Interviewer: An arginine projects from a helix beside a hydrophobic patch on our target, the toxin VapC from Treponema. The binder is a nanobody, numbered sequentially.

Target: MKYFLDTNVIIDALKDKTELLRSHFEKVNSTDIYIPSIVIAELEYGALHSSNYERNKSLYELFIKEFAVIPFDRQCCESYGRIRQKLSEKGLVIGSNDMLIAATSITYSAVLVTHNVREFSRIDGLVVEDWLK

Starting nanobody: QVQLVESGGGLVQAGGSLRLSCAASGFLFSITVNHWYRQAPGKEREWVAAIIPAISIAHYADSVKGRFTISRDNAKNTVYLQMNSLKPEDTAVYYCNVVPGFFDDENYDYWGQGTQVTVSS

Predicted complex (target, then binder):
Amino acid sequence: MKYFLDTNVIIDALKDKTELLRSHFEKVNSTDIYIPSIVIAELEYGALHSSNYERNKSLYELFIKEFAVIPFDRQCCESYGRIRQKLSEKGLVIGSNDMLIAATSITYSAVLVTHNVREFSRIDGLVVEDWLK
Amino acid sequence: QVQLVESGGGLVQAGGSLRLSCAASGFLFSITVNHWYRQAPGKEREWVAAIIPAISIAHYADSVKGRFTISRDNAKNTVYLQMNSLKPEDTAVYYCNVVPGFFDDENYDYWGQGTQVTVSS
């Protein structure tokens, strides 16, 4: 089973917020964990926006270097279109980056790991897990 | 107040082993990433190893890969550096560094006072 990490999961892991998050990482093979490229873009912006870019860049780089990166590629574009159209038909609003991350997860038949379950549960066909619970 | 205390340094012959400890004390805190650094006389401080406790993943400088192992005992709030196959060029003061946050407003790292490791030929 492939697990794609949302940005907030990586941030919480780097803060070591709970034993529950650590226990989930221990149960999953690191080779089954992937990081969407959009998530890396969000981490880079977070580091640039922070008061200490070099420190925060070094920290997230330590995390991501152990996992494979999944790009938002041409295949993901079709999933994105369907997601955005369906949400529009329902009058639902979800963040632009979240739609890209969800499209990547659906395209590769992955479980999206996030604590933002309320937002992502609005997307049909997306499997979501919250490792902070 | 958070304090980091390194221990386990000393004099050892080449090929020998030492285990350094870094014990954290003070108020309750969350330790996100633990580092070991070292500084030889007349040289800049250099990074040696890091561990991310949440995912139990360790990283090493090329000069120590295969010889050093970083680990953490979460119950004791203590980080270890097991140093095997020691070489004279490993002679340095070893420092523990704890990064308590990521993107937090607290951009304050904690450093220990260091422990001397001397490797004789």
């Amino acid at each position: 089973m492939k697990y794609f990490l949302d940005t907030n999961v990586i941030i919480d892991a780097l803060k070591d917020k709970t034993e529950l998050l650590r226990s989930h990482f221990e149960k999953v093979n690191s080779t089954d964990i992937y990081i969407p490229s959009i998530v890396i873009a969000e981490l880079e912006y977070g580091a640039l926006h922070s008061s200490n870019y070099e420190r925060n860049k070094s920290l997230y780089e330590l995390f991501i270097k152990e996992f494979a990166v999944i790009p938002f590629d041409r295949q993901c574009c079709e999933s994105y279109g369907r997601i955005r159209q369906k949400l529009s038909e329902k009058g639902l609003v979800i963040g632009s980056n979240d739609m890209l991350i969800a499209a990547t997860s659906i395209t590769y038949s992955a479980v999206l790991v996030t604590h933002n379950v309320r937002e992502f549960s609005r997307i049909d066909g997306l499997v979501v897990e919250d490792w902070l619970k | 107040q958070v304090q980091l205390v390194e221990s386990g340094g000393g004099l050892v012959q080449a090929g020998g082993s030492l285990r350094l400890s870094c014990a954290a004390s003070g108020f309750l805190f969350s330790i996100t990433v633990n580092h070991w650094y070292r500084q030889a006389p007349g040289k800049e401080r250099e990074w040696v190893a890091a561990i991310i406790p949440a995912i139990s993943i360790a990283h090493y400088a090329d000069s120590v890969k295969g010889r050093f192992t970083i680990s953490r005992d979460n119950a004791k709030n203590t980080v270890y550096l097991q140093m095997n196959s020691l070489k004279p060029e490993d002679t340095a003061v070893y420092y523990c560094n704890v990064v308590p946050g990521f993107f937090d407003d607290e951009n304050y790292d904690y450093w220990g006072q260091g422990t001397q490791v001397t490797v004789s030929s």

Designer: That is target Arg55, which starts in a salt bridge with binder Asp109. All structures and binding outcomes here are predictions, with no measured affinities behind them. Each mutant is compared with the reference, the best design so far.

Interviewer: Binder Ala54, in CDR2, rests against target Ala13. Does p.Ala54Val make a stronger predicted partner?

Designer: No, a weaker one. No reliable bound arrangement emerges; perhaps a branched side chain lacks room there.

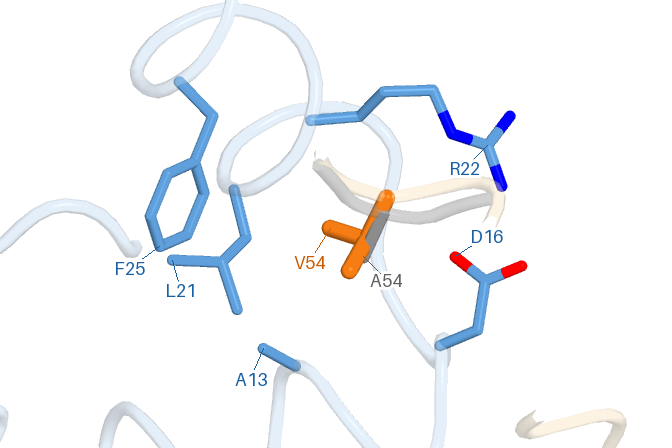
The p.Ala54Val change near target Ala13 and Phe25, with the old side chain gray, the new one orange and target residues blue. Each close-up shows one of several predicted models, with close polar atoms joined by dashes; only those that persist from model to model count as bonds in the text.

Interviewer: In CDR1, Thr32 touches target Leu14 and hydrogen-bonds to its backbone, while His35 grazes target Leu62. Is predicted binding worse or better with p.Thr32Leu/p.His35Lys?

Designer: Worse, and the binder's placement becomes uncertain. Leucine lacks threonine's hydroxyl, a plausible cost, but the lysine may also contribute.

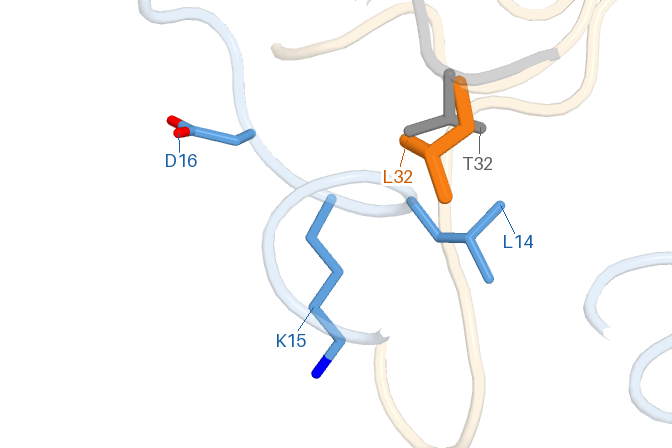
The p.Thr32Leu change beside target Leu14, Lys15 and Asp16.

Interviewer: Phe102, in CDR3, contacts target Ile11, Leu14, Asn56, Leu59 and Tyr60. Is p.Phe102Val expected to bind more tightly or loosely?

Designer: About as well, so the reference stays. Valine loses Tyr60 but keeps the others and gains a backbone-to-backbone hydrogen bond with Leu14. The ring seems dispensable.

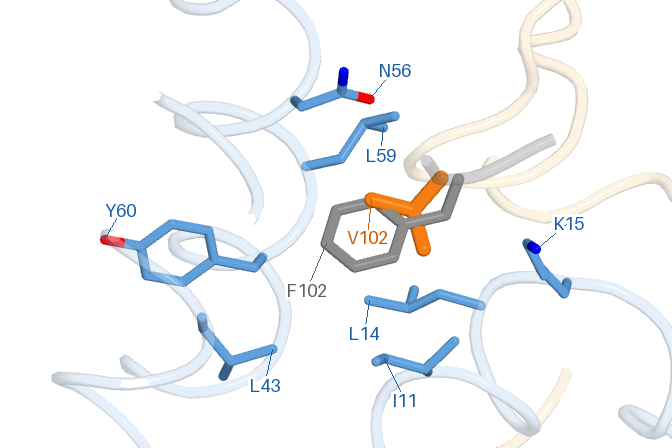
The p.Phe102Val change among target Ile11, Leu14, Leu59 and Tyr60.

Interviewer: Pro100, in CDR3, only brushes target Arg55. Identify the impact of p.Pro100Thr.

Designer: Predicted binding strength increases greatly, making this the reference. The backbones of binder Thr100 and Tyr108 now hydrogen-bond to Arg55. Removing proline's constraint probably lets the loop settle around the arginine.

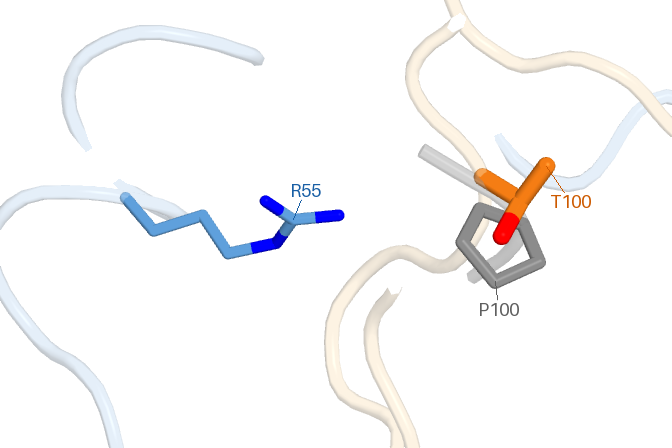
The p.Pro100Thr change beside target Arg55.

Interviewer: Phe102 still occupies the patch around target Leu14 and Leu59. Does p.Phe102Trp give a stronger partner in the predictions?

Designer: No, a much weaker one. Tryptophan adds contact with target Lys15 and a hydrogen bond to the target's Ile11 backbone, but both new bonds to Arg55 disappear. The larger ring probably displaces the loop.

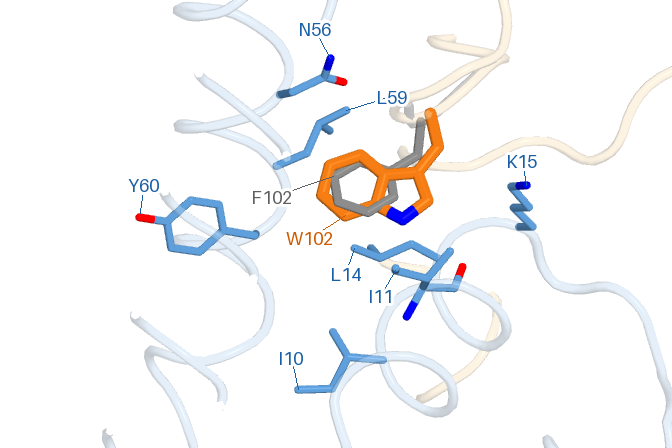
The p.Phe102Trp change among target Ile11, Leu14, Lys15 and Tyr60.

Interviewer: Val99, in CDR3, leans on target Leu59. Is modelled binding worse or better with p.Val99Pro?

Designer: Worse. Proline hardly reaches Leu59, and binder Tyr108 loses its bond to target Arg55. Poorer packing and a constrained backbone could both matter.

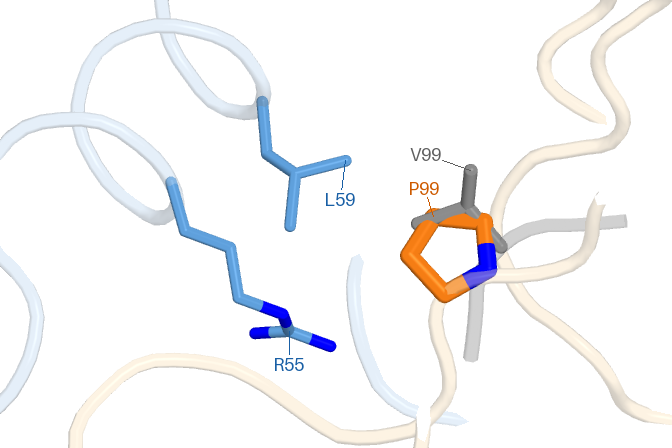
The p.Val99Pro change near target Arg55 and Leu59.

Interviewer: Binder Ile55, in CDR2, meets target Phe25, Phe63 and Phe67, while Thr100 bonds to target Arg55. Is p.Ile55Tyr/p.Thr100Gln predicted to hold more tightly or loosely?

Designer: Neither, so it is not kept. Tyrosine gives up Phe63 but reaches target Ile33 and hydrogen-bonds to the backbones of target Val28 and Ser30. Glutamine preserves the backbone bond to Arg55, suggesting that threonine's side chain is not essential.

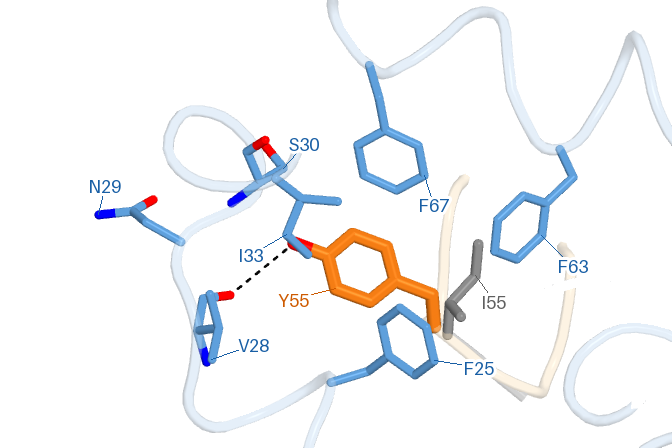
The p.Ile55Tyr change among target Phe25, Val28, Ser30 and Phe67.

Interviewer: Val99 contacts target Leu59, and Gly101 skims that residue and target Arg55. What is the impact of p.Val99Ala/p.Gly101Gln?

Designer: Computed binding strength falls sharply. Gln101 makes a backbone hydrogen bond to Arg55, but alanine scarcely meets Leu59. Lost packing or lost glycine flexibility could be responsible.

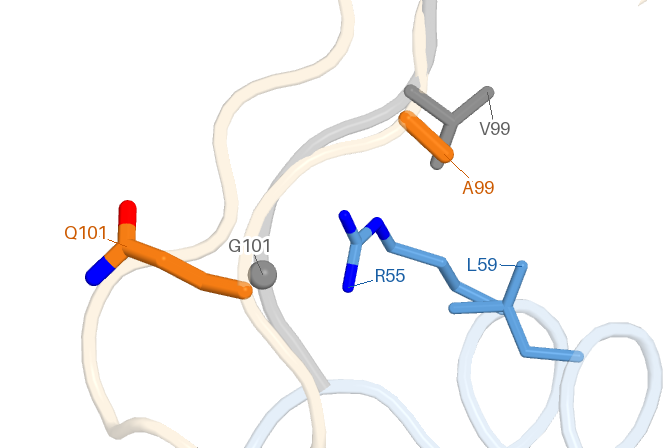
The p.Val99Ala/p.Gly101Gln changes near target Arg55 and Leu59.

Interviewer: In CDR1, Thr32 bonds to target Leu14 and touches target Leu59, while Val33 lies against target Leu62. Does p.Thr32Gly/p.Val33His make a stronger predicted partner?

Designer: No, a far weaker one, without a dependable bound structure. Glycine removes the hydroxyl and packing surface, and histidine brings polar bulk beside leucines. Either could hurt.

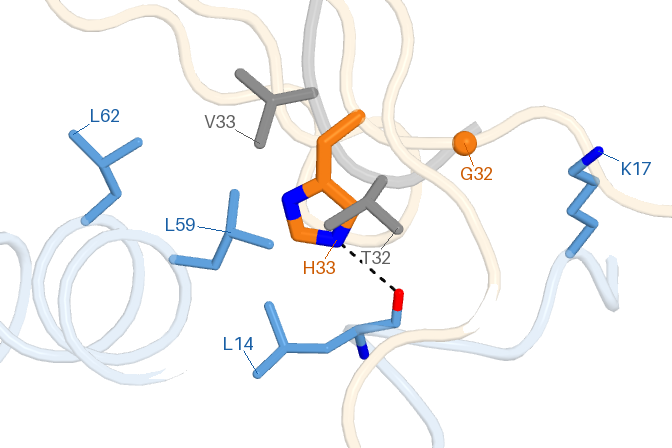
The p.Thr32Gly/p.Val33His changes near target Leu14, Leu59 and Leu62.

Interviewer: In CDR3, Asn107 touches target Arg55 and Tyr108 bonds to it through the backbone. Is binding expected to be worse or better with p.Asn107Tyr/p.Tyr108Leu?

Designer: Essentially unchanged, so the reference stands. Tyr107 lies against target Asn52 and Arg55, while Leu108 makes no lasting contact. Gain and loss may cancel.

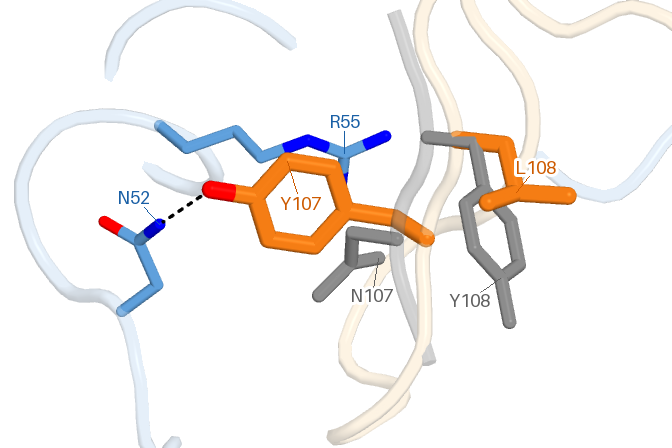
The p.Asn107Tyr/p.Tyr108Leu changes near target Asn52 and Arg55.

Interviewer: Ile31, in CDR1, grazes target Asp16. Phe103, in CDR3, contacts target Ile11, Leu43, Gly46, Ala47 and Asn56. Does p.Ile31Val/p.Phe103Asn bind more tightly or loosely in the predictions?

Designer: About equally, and it is set aside. Asn103 loses the packing but retains a backbone hydrogen bond to Asn56, and Val31 gains one to Asp16. The contacts don't clearly explain why losing the ring is tolerated.

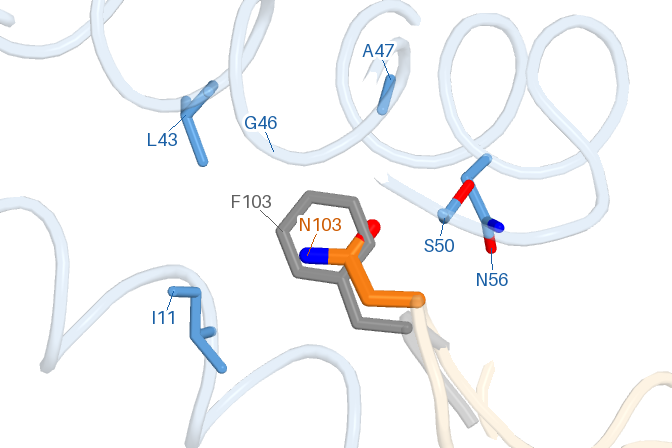
The p.Phe103Asn change near target Ile11, Leu43, Ala47 and Asn56.

Interviewer: Ile31 still grazes target Asp16, and Asp104, in CDR3, forms a salt bridge with target Lys15. Identify the impact of p.Ile31Asn/p.Asp104Met.

Designer: Predicted binding strength drops steeply. Asn31 makes only glancing contacts, methionine touches Lys15 without pairing charges, and binder Thr32 loses its hold on target Leu14 and Leu59. Either change might unseat CDR1.

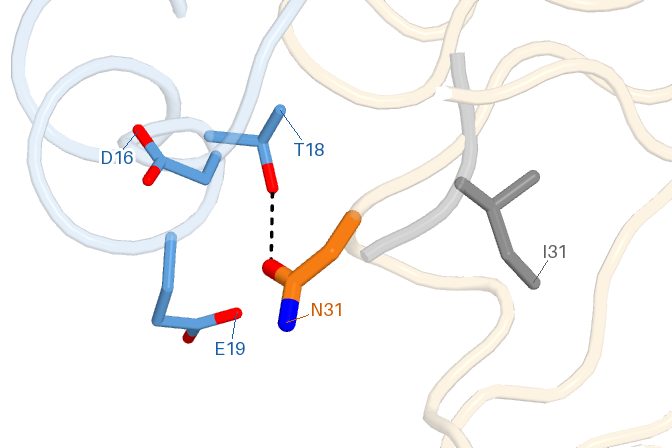
The p.Ile31Asn change near target Asp16, Thr18 and Glu19.

Interviewer: Binder Ile55 sits among the target's three phenylalanines, and Phe102 spans target Ile11 through to Tyr60 across the patch. Does p.Ile55Thr/p.Phe102Val give a stronger modelled partner?

Designer: Yes, and it becomes the reference. Thr55 keeps target Phe25 and Phe63, Val102 meets target Leu14, Lys15 and Leu59, and binder Phe103 reaches Tyr60, although Asp104's salt bridge disappears. Smaller side chains may seat better together. Valine alone was neutral in an earlier background, which does not establish that threonine deserves the credit.

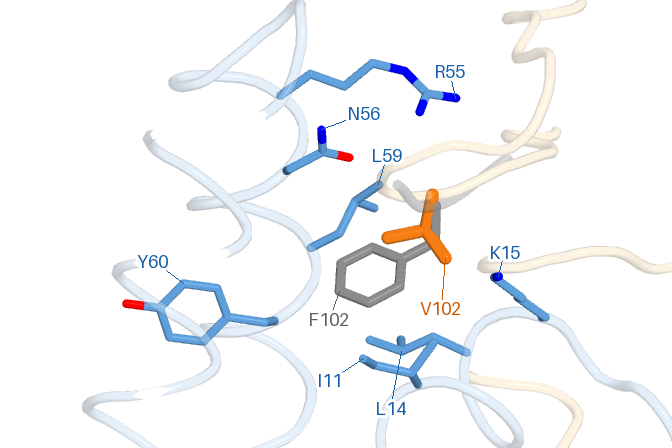
The p.Phe102Val change among target Leu14, Lys15, Leu59 and Tyr60.

Interviewer: Val102 and neighbouring CDR3 residue Asp105 both touch target Lys15, the latter through a salt bridge. Is predicted binding worse or better with p.Val102Phe/p.Asp105Pro?

Designer: Neither; the reference stays. The ring regains target Ile11, Asn56 and Tyr60, but proline forfeits the salt bridge and binder Gly101 loses a backbone bond to target Arg55. Added packing may offset those losses.

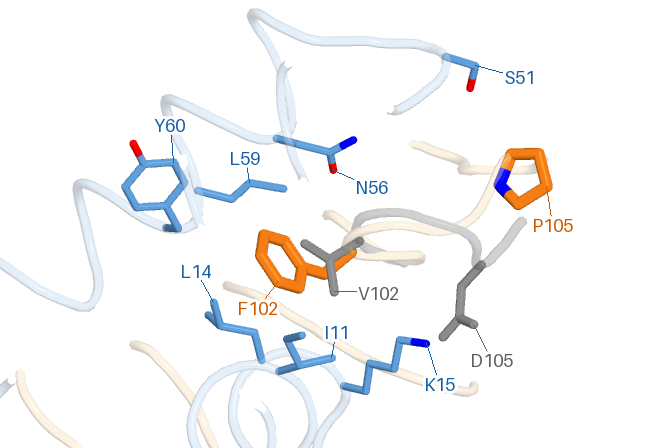
The p.Val102Phe/p.Asp105Pro changes near target Lys15, Ser51 and Tyr60.

Interviewer: Val99 rests on target Leu59, and Asn107 now hydrogen-bonds to target Arg55. Is p.Val99Leu/p.Asn107Glu expected to bind more tightly or loosely?

Designer: More tightly, giving a new reference. Leucine maintains the Leu59 contact, while glutamate forms a salt bridge with Arg55 and a hydrogen bond with target Asn56. Charge pairing is an attractive explanation, but neither change is tested alone.

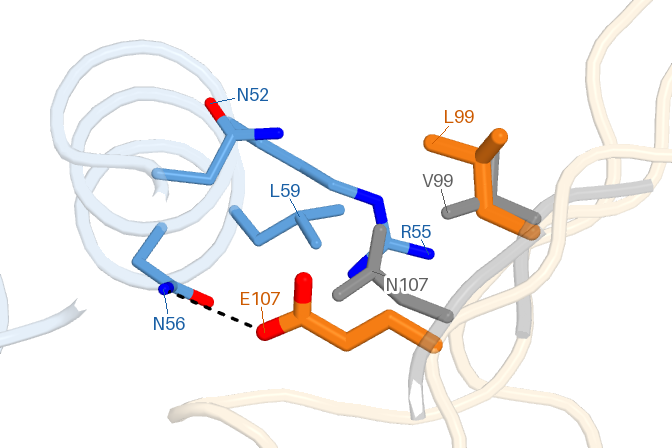
The p.Val99Leu/p.Asn107Glu changes near target Arg55, Asn56 and Leu59.

Interviewer: Ile31 now makes a backbone hydrogen bond to target Asp16. What is the impact of p.Ile31His?

Designer: Computed binding strength decreases greatly. That bond survives, but binder Thr55 loses target Glu66 and Phe67. Histidine may shift the whole binder, though the local contacts don't show why.

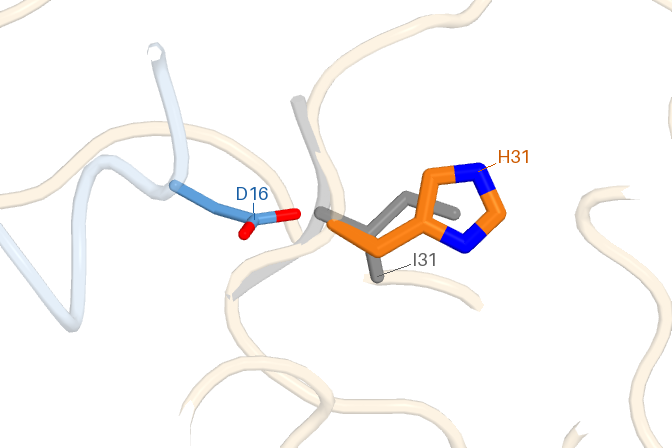
The p.Ile31His change beside target Asp16.

Interviewer: Val102 contacts target Leu14, Lys15 and Leu59, while Asp104 now touches target Ser50 and hydrogen-bonds to target Ser51. Does p.Val102Phe/p.Asp104Glu make a stronger predicted partner?

Designer: No, a weaker one. The ring recovers its wider contacts, but Glu104 leaves the serines for Lys15, and Thr55 again loses target Glu66 and Phe67. Since phenylalanine was tolerated before, the longer acid is a suspect, though not isolated.

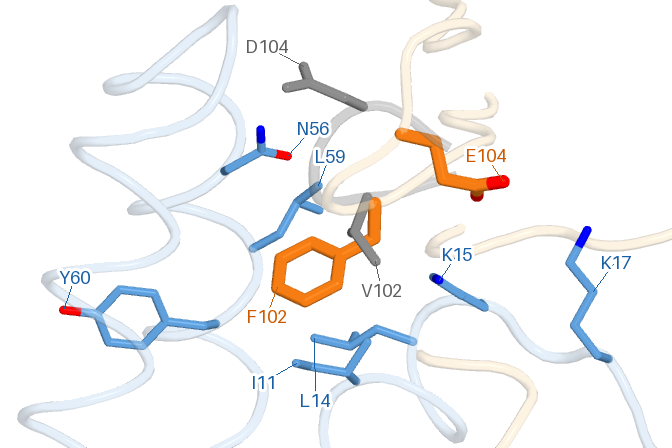
The p.Val102Phe/p.Asp104Glu changes near target Leu14, Lys15 and Tyr60.

Interviewer: Which design comes out best overall?

Designer: The one carrying p.Ile55Thr/p.Val99Leu/p.Pro100Thr/p.Phe102Val/p.Asn107Glu. It is predicted to bind far better than the start, with a confidently modelled interface.

Final nanobody: QVQLVESGGGLVQAGGSLRLSCAASGFLFSITVNHWYRQAPGKEREWVAAIIPATSIAHYADSVKGRFTISRDNAKNTVYLQMNSLKPEDTAVYYCNVLTGVFDDEEYDYWGQGTQVTVSS

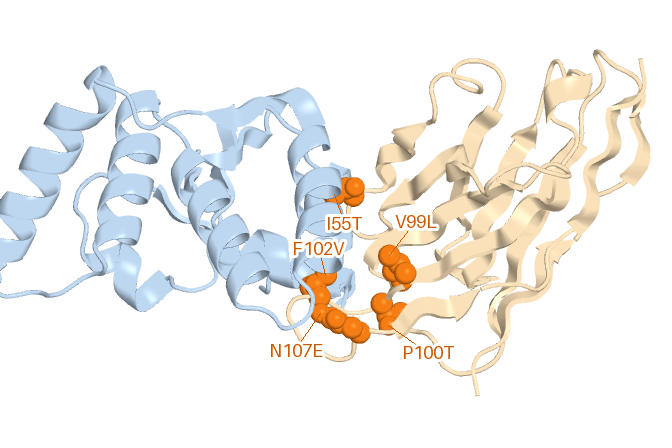
The final complex, with the target pale blue, the binder pale orange and side chains that differ from the start as orange spheres.

Interviewer: What does this target want from a binder?

Designer: The predictions favor a CDR3 that surrounds target Arg55, with backbone hydrogen bonds from binder positions 100, 101 and 108 and acids at 107 and 109. Threonine suits 100, and glutamine appears tolerated. The patch around target Leu14 and Leu59 is best served by leucine or valine at 99, valine or phenylalanine at 102, and threonine at 32. Binder Asp104 and Asp105 meet target serines and lysines, while Ala54 stays small and Thr55 bridges the target's phenylalanines and Glu66.

The predictions argue against proline at binder 99 or 100, tryptophan at 102, valine at 54 and histidine at 31. Replacing Thr32 or Asp104 also looks risky, though that evidence comes only from paired changes. Extra local contacts are not favored when they cost the hydrogen bonds around target Arg55.